Interviewer: The target is an Hpt domain-containing protein from Geobacteraceae.

Target sequence: MKNAEKSDRIVVQVDAEIQEAIPFFLELRKKNIAEIMTALNDKDYDQVKRLGHNIKGSGGSYGFDEVSRIGLDLETAALEQNDNAMRNLTGELEDYLARVEIVYV

Starting nanobody, numbered sequentially along the chain: QVQLQESGGGLVQPGGSLRLSCAASGFTFSLYSMRWYRQAPGEEREFVAFISIMGGYTNYADSVKGRFTISRDNGKNTLYLQMNSLKPEDTAVYFCVAIDLNFNESWGQGTQVTVSS

Computed backbone of the complex, before any changes:
Amino acid sequence: MKNAEKSDRIVVQVDAEIQEAIPFFLELRKKNIAEIMTALNDKDYDQVKRLGHNIKGSGGSYGFDEVSRIGLDLETAALEQNDNAMRNLTGELEDYLARVEIVYV
Amino acid sequence: QVQLQESGGGLVQPGGSLRLSCAASGFTFSLYSMRWYRQAPGEEREFVAFISIMGGYTNYADSVKGRFTISRDNGKNTLYLQMNSLKPEDTAVYFCVAIDLNFNESWGQGTQVTVSS
């Protein structure tokens, strides 16, 4: 019935009509993590803001509202130059993407 | 090549504490997020805790929240799990898991934790 991997999954229901776009969407978000880390190491908060803005706009069309929420919060943290908040939010995105399980409906 | 070695397990009384360590080598530790999993005899593996690449974000299974603390020291290439208020149901083999940016997992060999009167 339950295994450790299933008990820690975040279920996202996605319209089957857009199934072919989902792997590409997820790959872009994984690349965003590396891009944010590079920008943070460079203290390039303008770049973190731009990445946060793009992440914010990306999630709603695919049913990933939590990704959009994280993107908004990243953009806000970048405007405030809140380095710790940006690092925490990037980690939250890492955890989310590692745990998401997609159910096509 | 990712190498992970857990240590710090042992026998402890209920209510006691242990700190597990996971020594990492063969990779750039600071580029990996880390997890602890556990497996009791006859049970499936269970998520315990997560820490992000940069160490600012953590997440815990409900069964251990408030009792266990995950941490990392990137200068020592070491992951930790501080376990307080231990209960018999915490008895398990505890595994360190490293997760790269492509979400590939690498597993340690495990360390036994036994909580018994």

Designer: Every structure and binding outcome here is a prediction, with no experimental measurement behind it.

Interviewer: The first trial is Leu31→Asn in the nanobody's CDR1, where leucine grazes the target's Met37. What happens?

Designer: It is predicted to strengthen binding, so this design becomes the reference for comparison. Asn31 makes no steady target contact, while the binder's Glu44 now rests against target Ala4. A polar residue may suit this largely unengaged position better than leucine.

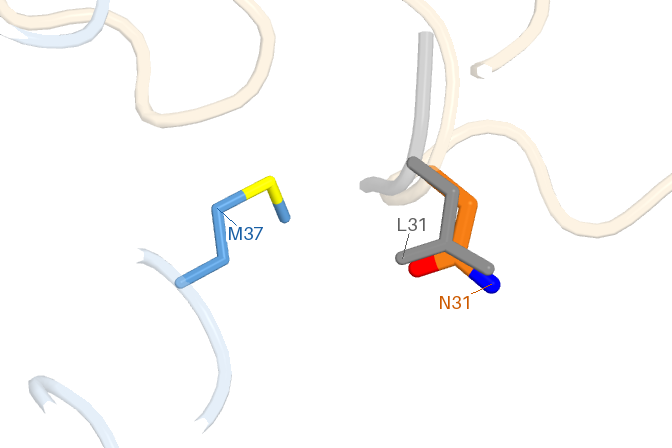
Leu31→Asn near target Met37, with the old side chain gray, the new one orange and target residues blue. These views use one predicted model apiece and draw its polar contacts as dashes; the description keeps to bonds found in a majority of the models.

Interviewer: Next come Arg35→Lys in CDR1 and Ile99→Leu in CDR3. In the reference, Arg35 only brushes target Ala98, and Ile99 has no steady partner.

Designer: Together they are predicted to strengthen binding, and both are carried forward. Lys35 has no lasting contact, and Leu99 just reaches Ala98. The binder's Leu101 takes over from its Phe103 against target Ile33, while its Glu44 and Phe47 leave target Ala4 and Asp8. These shifts don't clearly explain the gain, and neither change can be credited alone.

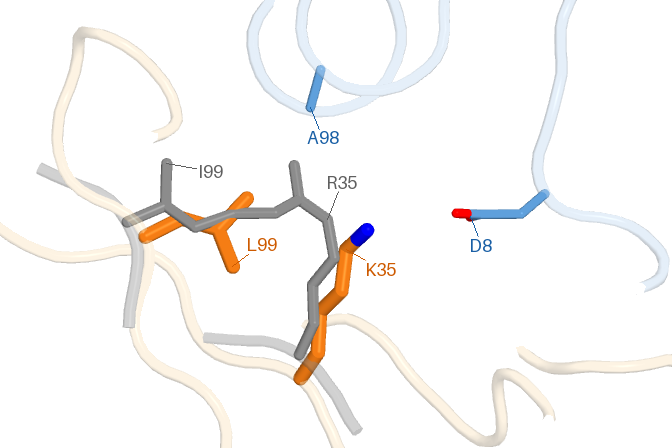
Arg35→Lys and Ile99→Leu, with target Asp8 and Ala98.

Interviewer: What about Asn102→Asp in CDR3? The asparagine lightly touches target Glu27 and Lys30.

Designer: Predicted binding is about the same, so the reference stays. Asp102 puts a negative charge near the equally negative Glu27, and the binder's Phe47 regains target Asp8. Any repulsion may be mild at the edge of the interface.

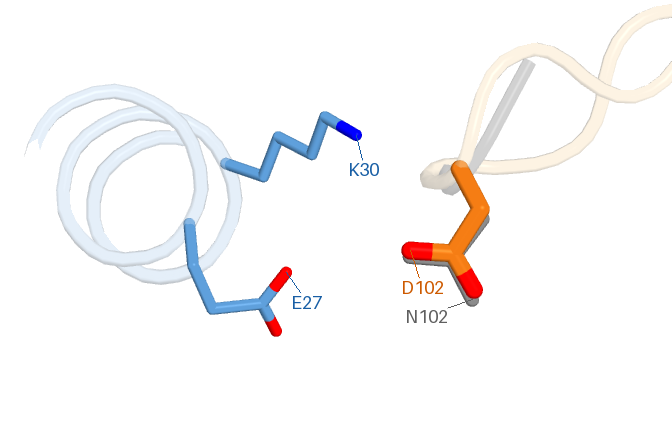
Asn102→Asp beside target Glu27 and Lys30.

Interviewer: Now Ser33→Asn in CDR1 with Phe103→Met in CDR3. The serine skims target Glu94, and the phenylalanine lies against target Lys30, Leu97 and Ala98.

Designer: The pair is predicted to weaken binding greatly and is dropped. No reliable bound arrangement emerges. Asparagine could crowd the serine's spot, or flexible methionine could fit less well than the ring, but this trial can't separate the two.

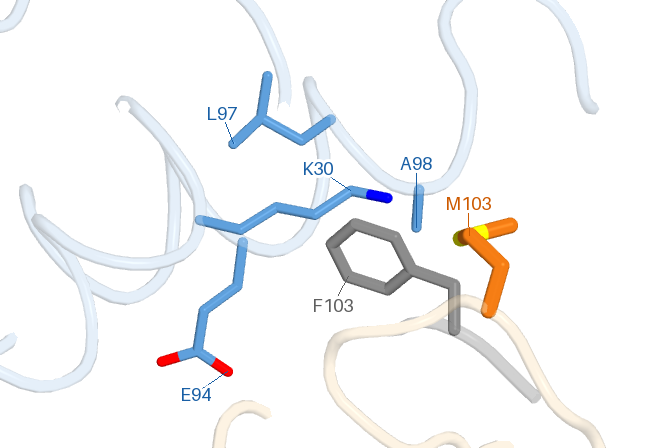
Phe103→Met laid onto the reference pose, with target Lys30, Glu94, Leu97 and Ala98.

Interviewer: In CDR2, Tyr57 covers target Asn88, Gly91, Glu92 and Asp95, and hydrogen bonds to Asp95. How does Tyr57→Ile fare?

Designer: It is predicted to weaken binding sharply, leaving the nanobody's placement uncertain, so tyrosine stays. Glycine leaves a flat spot on a helix where a ring can lie close. Branched isoleucine probably fits it poorly, and has no hydroxyl to offer Asp95.

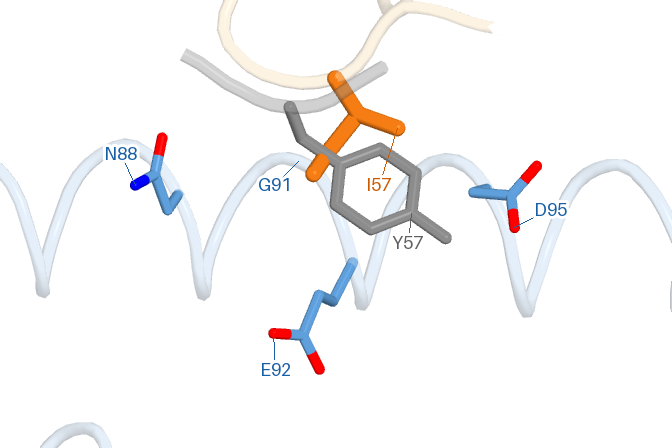
Tyr57→Ile, with target Asn88, Gly91, Glu92 and Asp95.

Interviewer: And Phe103→Asp, replacing the ring that sits on target Lys30, Leu97 and Ala98?

Designer: That is expected to weaken binding severely, and it isn't kept. The complex has no trustworthy structure. A short, charged side chain would probably cover little of Leu97 and Ala98, and shedding its water there would be costly.

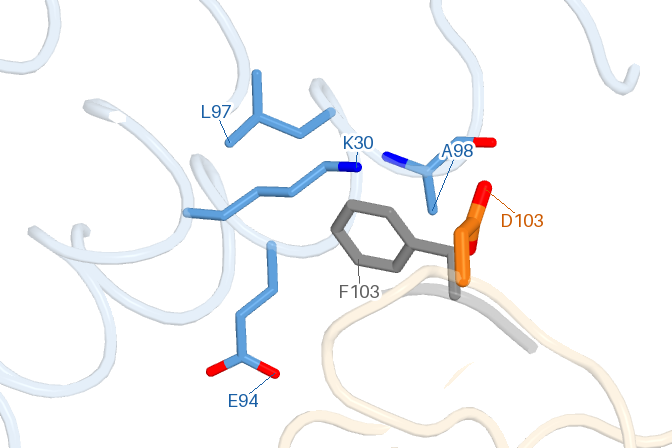
Phe103→Asp overlaid on the reference pose, with target Lys30, Glu94, Leu97 and Ala98.

Interviewer: Another trial joins Phe50→His in CDR2 with Phe103→Val. Phe50 leans on target Glu94 and Asp95, and Phe103 on its usual patch around Leu97.

Designer: Predicted binding weakens drastically, with no dependable docking, so both phenylalanines remain. Histidine is more polar and valine has less reach. Either could cost nonpolar contact, but their shares are unknown.

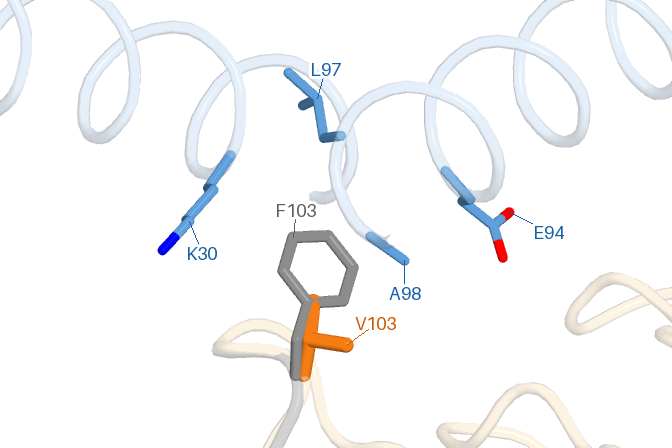
Phe103→Val placed on the reference pose, with target Lys30, Glu94, Leu97 and Ala98.

Interviewer: Then Ile53→Thr in CDR2 with Phe103→Leu. Ile53 touches target Met37 and Glu94, with a backbone hydrogen bond to Glu94, and Phe103 again starts on Lys30, Leu97 and Ala98.

Designer: The pair leaves predicted binding roughly level, and the reference stands. Thr53 keeps Met37 and the backbone bond, trading packing on Glu94 for another hydrogen bond to it. Leu103 holds all three of the ring's partners. The binder's Phe47 picks up target Asp8, and its Leu101 shifts from target Ile33 to Ala34. Both replacements seem to do much the same job as the originals.

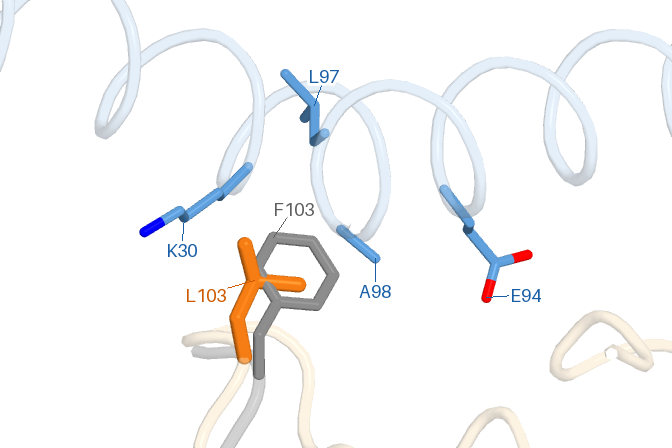
Phe103→Leu against target Lys30, Glu94, Leu97 and Ala98.

Interviewer: What of Gly56→Arg with Asn59→Tyr, both in CDR2? The glycine just meets target Asn88, and the asparagine brushes target Asp95 and Arg99.

Designer: They are predicted to weaken binding markedly and are discarded. The binding mode becomes unclear. Arg56 might be repelled by the target's nearby Arg87, or Tyr59 might be too bulky, but neither is isolated here.

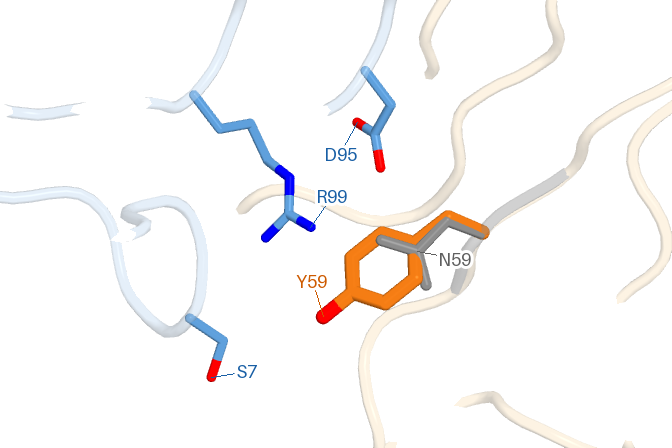
Asn59→Tyr laid onto the reference pose, with target Ser7, Asp95 and Arg99.

Interviewer: Now Gly56→Phe alone, at the same glycine beside target Asn88.

Designer: This is predicted to strengthen binding and becomes the reference. Phe56 spreads over target Asn84, Arg87 and Asn88, and its backbone hydrogen bonds to Asn88. The binder's Phe103 adds target Glu94, while its Leu101 loses Ile33. The ring likely helps by covering surface that glycine left bare, since even arginine offers a hydrocarbon stem to lie against.

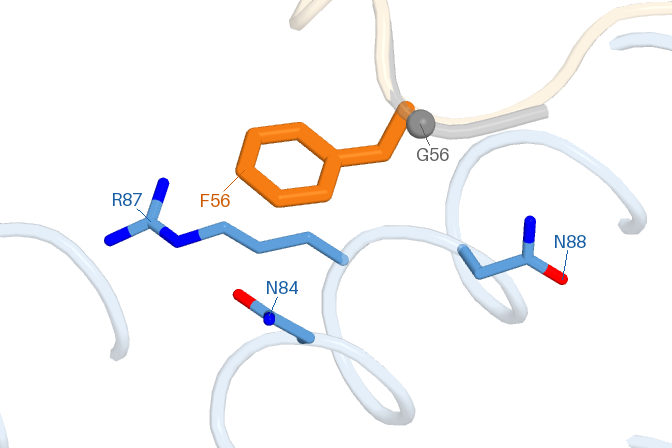
Gly56→Phe, with target Asn84, Arg87 and Asn88.

Interviewer: How about Ser33→Arg, where serine is in faint contact with target Glu94?

Designer: It is predicted to weaken binding substantially, so serine stays. No convincing complex forms in the prediction. Arginine could in principle pair with glutamate, but there may be too little room for so long a side chain.

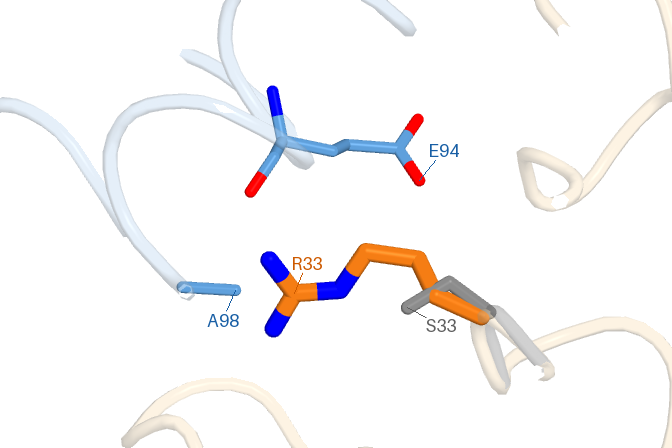
Ser33→Arg overlaid on the reference pose, with target Glu94 and Ala98.

Interviewer: Asn102→Asp returns, now with Phe56 in place. The asparagine still grazes target Glu27 and Lys30.

Designer: Again, predicted binding hardly moves, and the change isn't adopted. Asp102 sits near the like charge of Glu27, and the binder's Tyr37 gains a hydrogen bond to target Asp8. Two similar results suggest this position accepts either residue.

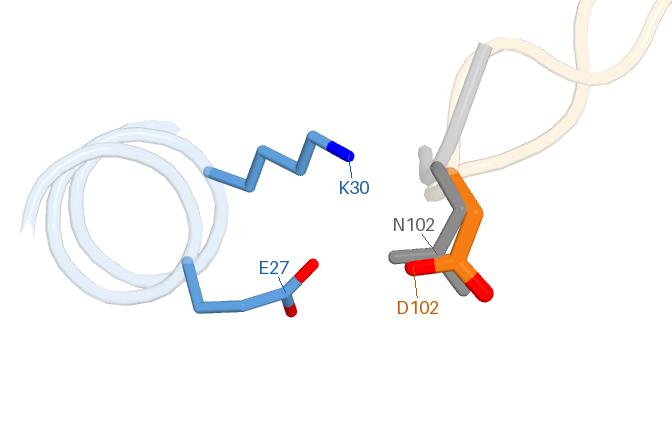
Asn102→Asp near target Glu27 and Lys30.

Interviewer: Next are Phe50→Tyr and Phe56→His. Phe50 rests on target Glu94 and Asp95, and Phe56 on target Asn84, Arg87 and Asn88.

Designer: The combination is predicted to weaken binding heavily and is set aside. Tyr50 keeps Asp95 and hydrogen bonds to Glu94 instead of packing on it. His56 keeps Asn84, Arg87 and the backbone bond but no longer packs on Asn88, and the binder's Phe103 loses Glu94. The new hydrogen bond apparently can't repay the lost packing, though I can't say which change costs more.

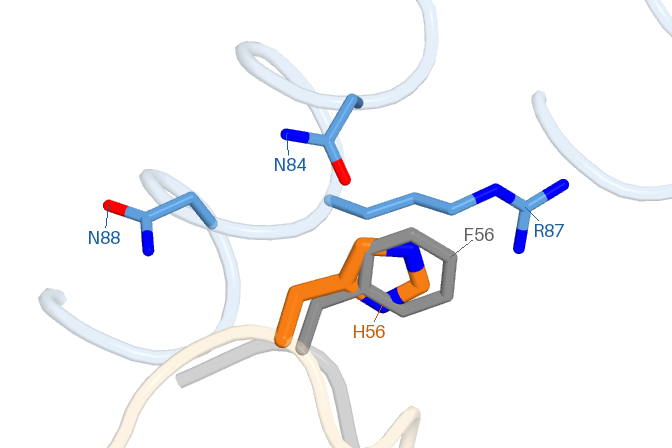
Phe56→His, with target Asn84, Arg87 and Asn88.

Interviewer: And Phe56→Arg by itself, replacing that ring on Asn84, Arg87 and Asn88?

Designer: Modelled binding weakens steeply, with no well-defined placement, so Phe56 remains. Arginine removes the ring and would bring a positive charge close to target Arg87. Repulsion would also fit the earlier loss with Gly56→Arg and Asn59→Tyr.

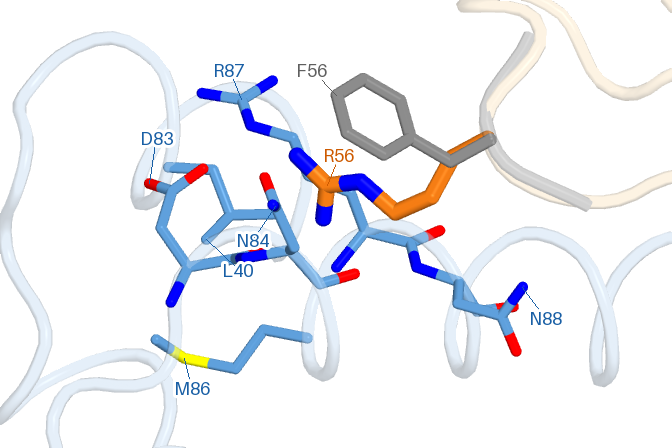
Phe56→Arg placed on the reference pose, with target Leu40, Asp83, Asn84, Met86, Arg87 and Asn88.

Interviewer: What does Phe103→Leu do alone? The ring now contacts target Lys30, Glu94, Leu97 and Ala98.

Designer: It is predicted to leave binding essentially unchanged, and the reference keeps phenylalanine. Leu103 gives up Glu94 but holds the other three. The site appears to need a sizeable hydrophobic side chain, which doesn't have to be aromatic.

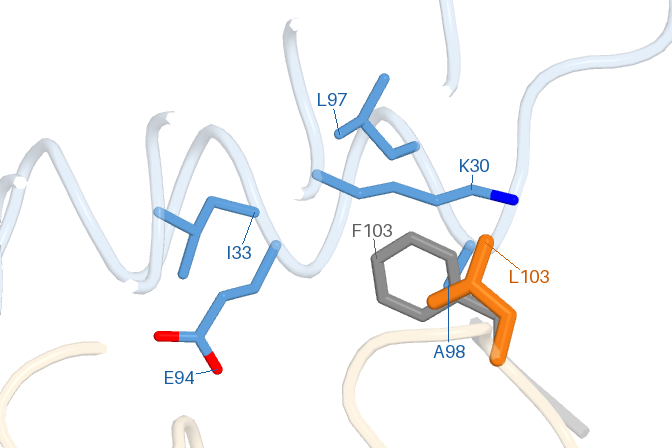
Phe103→Leu, with target Lys30, Ile33, Glu94, Leu97 and Ala98.

Interviewer: Then Ser33→Gln with Tyr57→Asp. Ser33 skims target Glu94, while Tyr57 spans target Asn88, Gly91, Glu92 and Asp95 and hydrogen bonds to the last.

Designer: These are predicted to weaken binding by a wide margin, and neither is kept. The nanobody can't be placed with confidence. Asp57 would put negative charge beside Glu92 and Asp95, and Gln33 may be cramped, so either could be responsible.

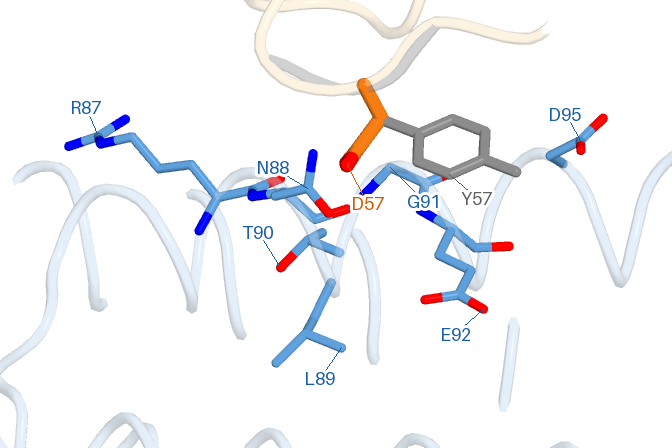
Tyr57→Asp laid onto the reference pose, with target Arg87, Asn88, Leu89, Thr90, Gly91, Glu92 and Asp95.

Interviewer: What about Tyr57→Asn, from those same contacts?

Designer: It too is predicted to weaken binding greatly, without a credible bound structure, so Tyr57 stays. Asparagine can hydrogen bond but is short. Taken with isoleucine, this suggests that neither polarity nor hydrophobicity alone replaces tyrosine's broad ring and reach.

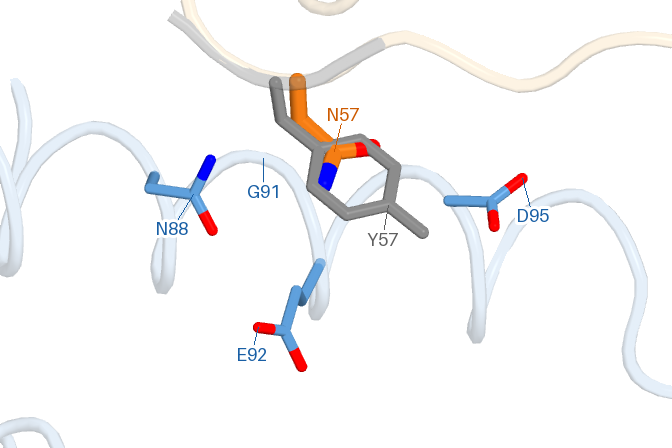
Tyr57→Asn, with target Asn88, Gly91, Glu92 and Asp95.

Interviewer: And Phe103→Glu, where the ring meets target Lys30, Glu94, Leu97 and Ala98?

Designer: The change is predicted to weaken binding sharply and is left out. Glu103 forms a salt bridge with Lys30 and still touches Ala98, but loses Leu97 and Glu94. The binder's Phe50 also comes off Glu94. As with aspartate, charge seems a poor substitute for hydrophobic cover, even with a salt bridge.

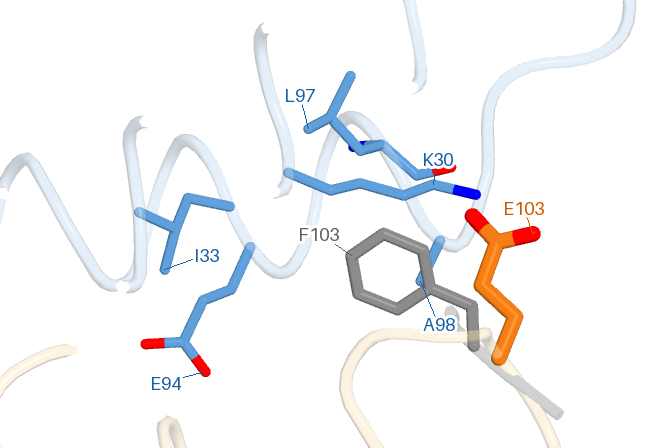
Phe103→Glu, with target Lys30, Ile33, Glu94, Leu97 and Ala98.

Interviewer: Which design comes out best overall?

Designer: The one carrying Leu31→Asn, Arg35→Lys, Ile99→Leu and Gly56→Phe. It is predicted to bind far more strongly than the start, and its interface is modelled with confidence.

Its sequence is: QVQLQESGGGLVQPGGSLRLSCAASGFTFSNYSMKWYRQAPGEEREFVAFISIMGFYTNYADSVKGRFTISRDNGKNTLYLQMNSLKPEDTAVYFCVALDLNFNESWGQGTQVTVSS

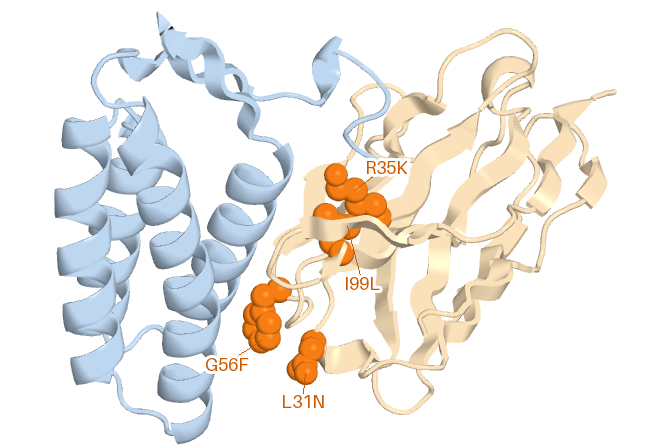
The final complex, with the target pale blue, the binder pale orange and side chains that differ from the start as orange spheres.

Interviewer: So what does this target want from a binder?

Designer: The predictions favor broad packing along the target helix from Asn84 to Ala98, mostly by CDR2. They favor phenylalanine at binder position 56, over target Arg87 and Asn88, and tyrosine at 57, over Gly91 and hydrogen bonded to Asp95. In CDR3, position 103 suits phenylalanine or leucine against target Lys30, Leu97 and Ala98.

Around these, the binder's Phe50 lies on target Glu94 and Asp95, Ile53 touches Met37 and bonds to Glu94, and Asn59 bonds to Asp95. Its Met54 sits among target Met37, Leu40, Arg87 and Thr90, Ser52 on Gly91 and Phe47 on Asp8. None of these was changed alone, so their needs are less certain, though threonine at 53 appears acceptable.

The predictions also favor asparagine over leucine at binder position 31, Lys35 and Leu99 as a pair, and a small serine at 33. They argue against arginine at 33 or 56, acids at 103, and giving up the ring at 57. Although this target surface is rich in charged residues, trading close packing for a salt bridge or hydrogen bond brings no predicted gain in these trials.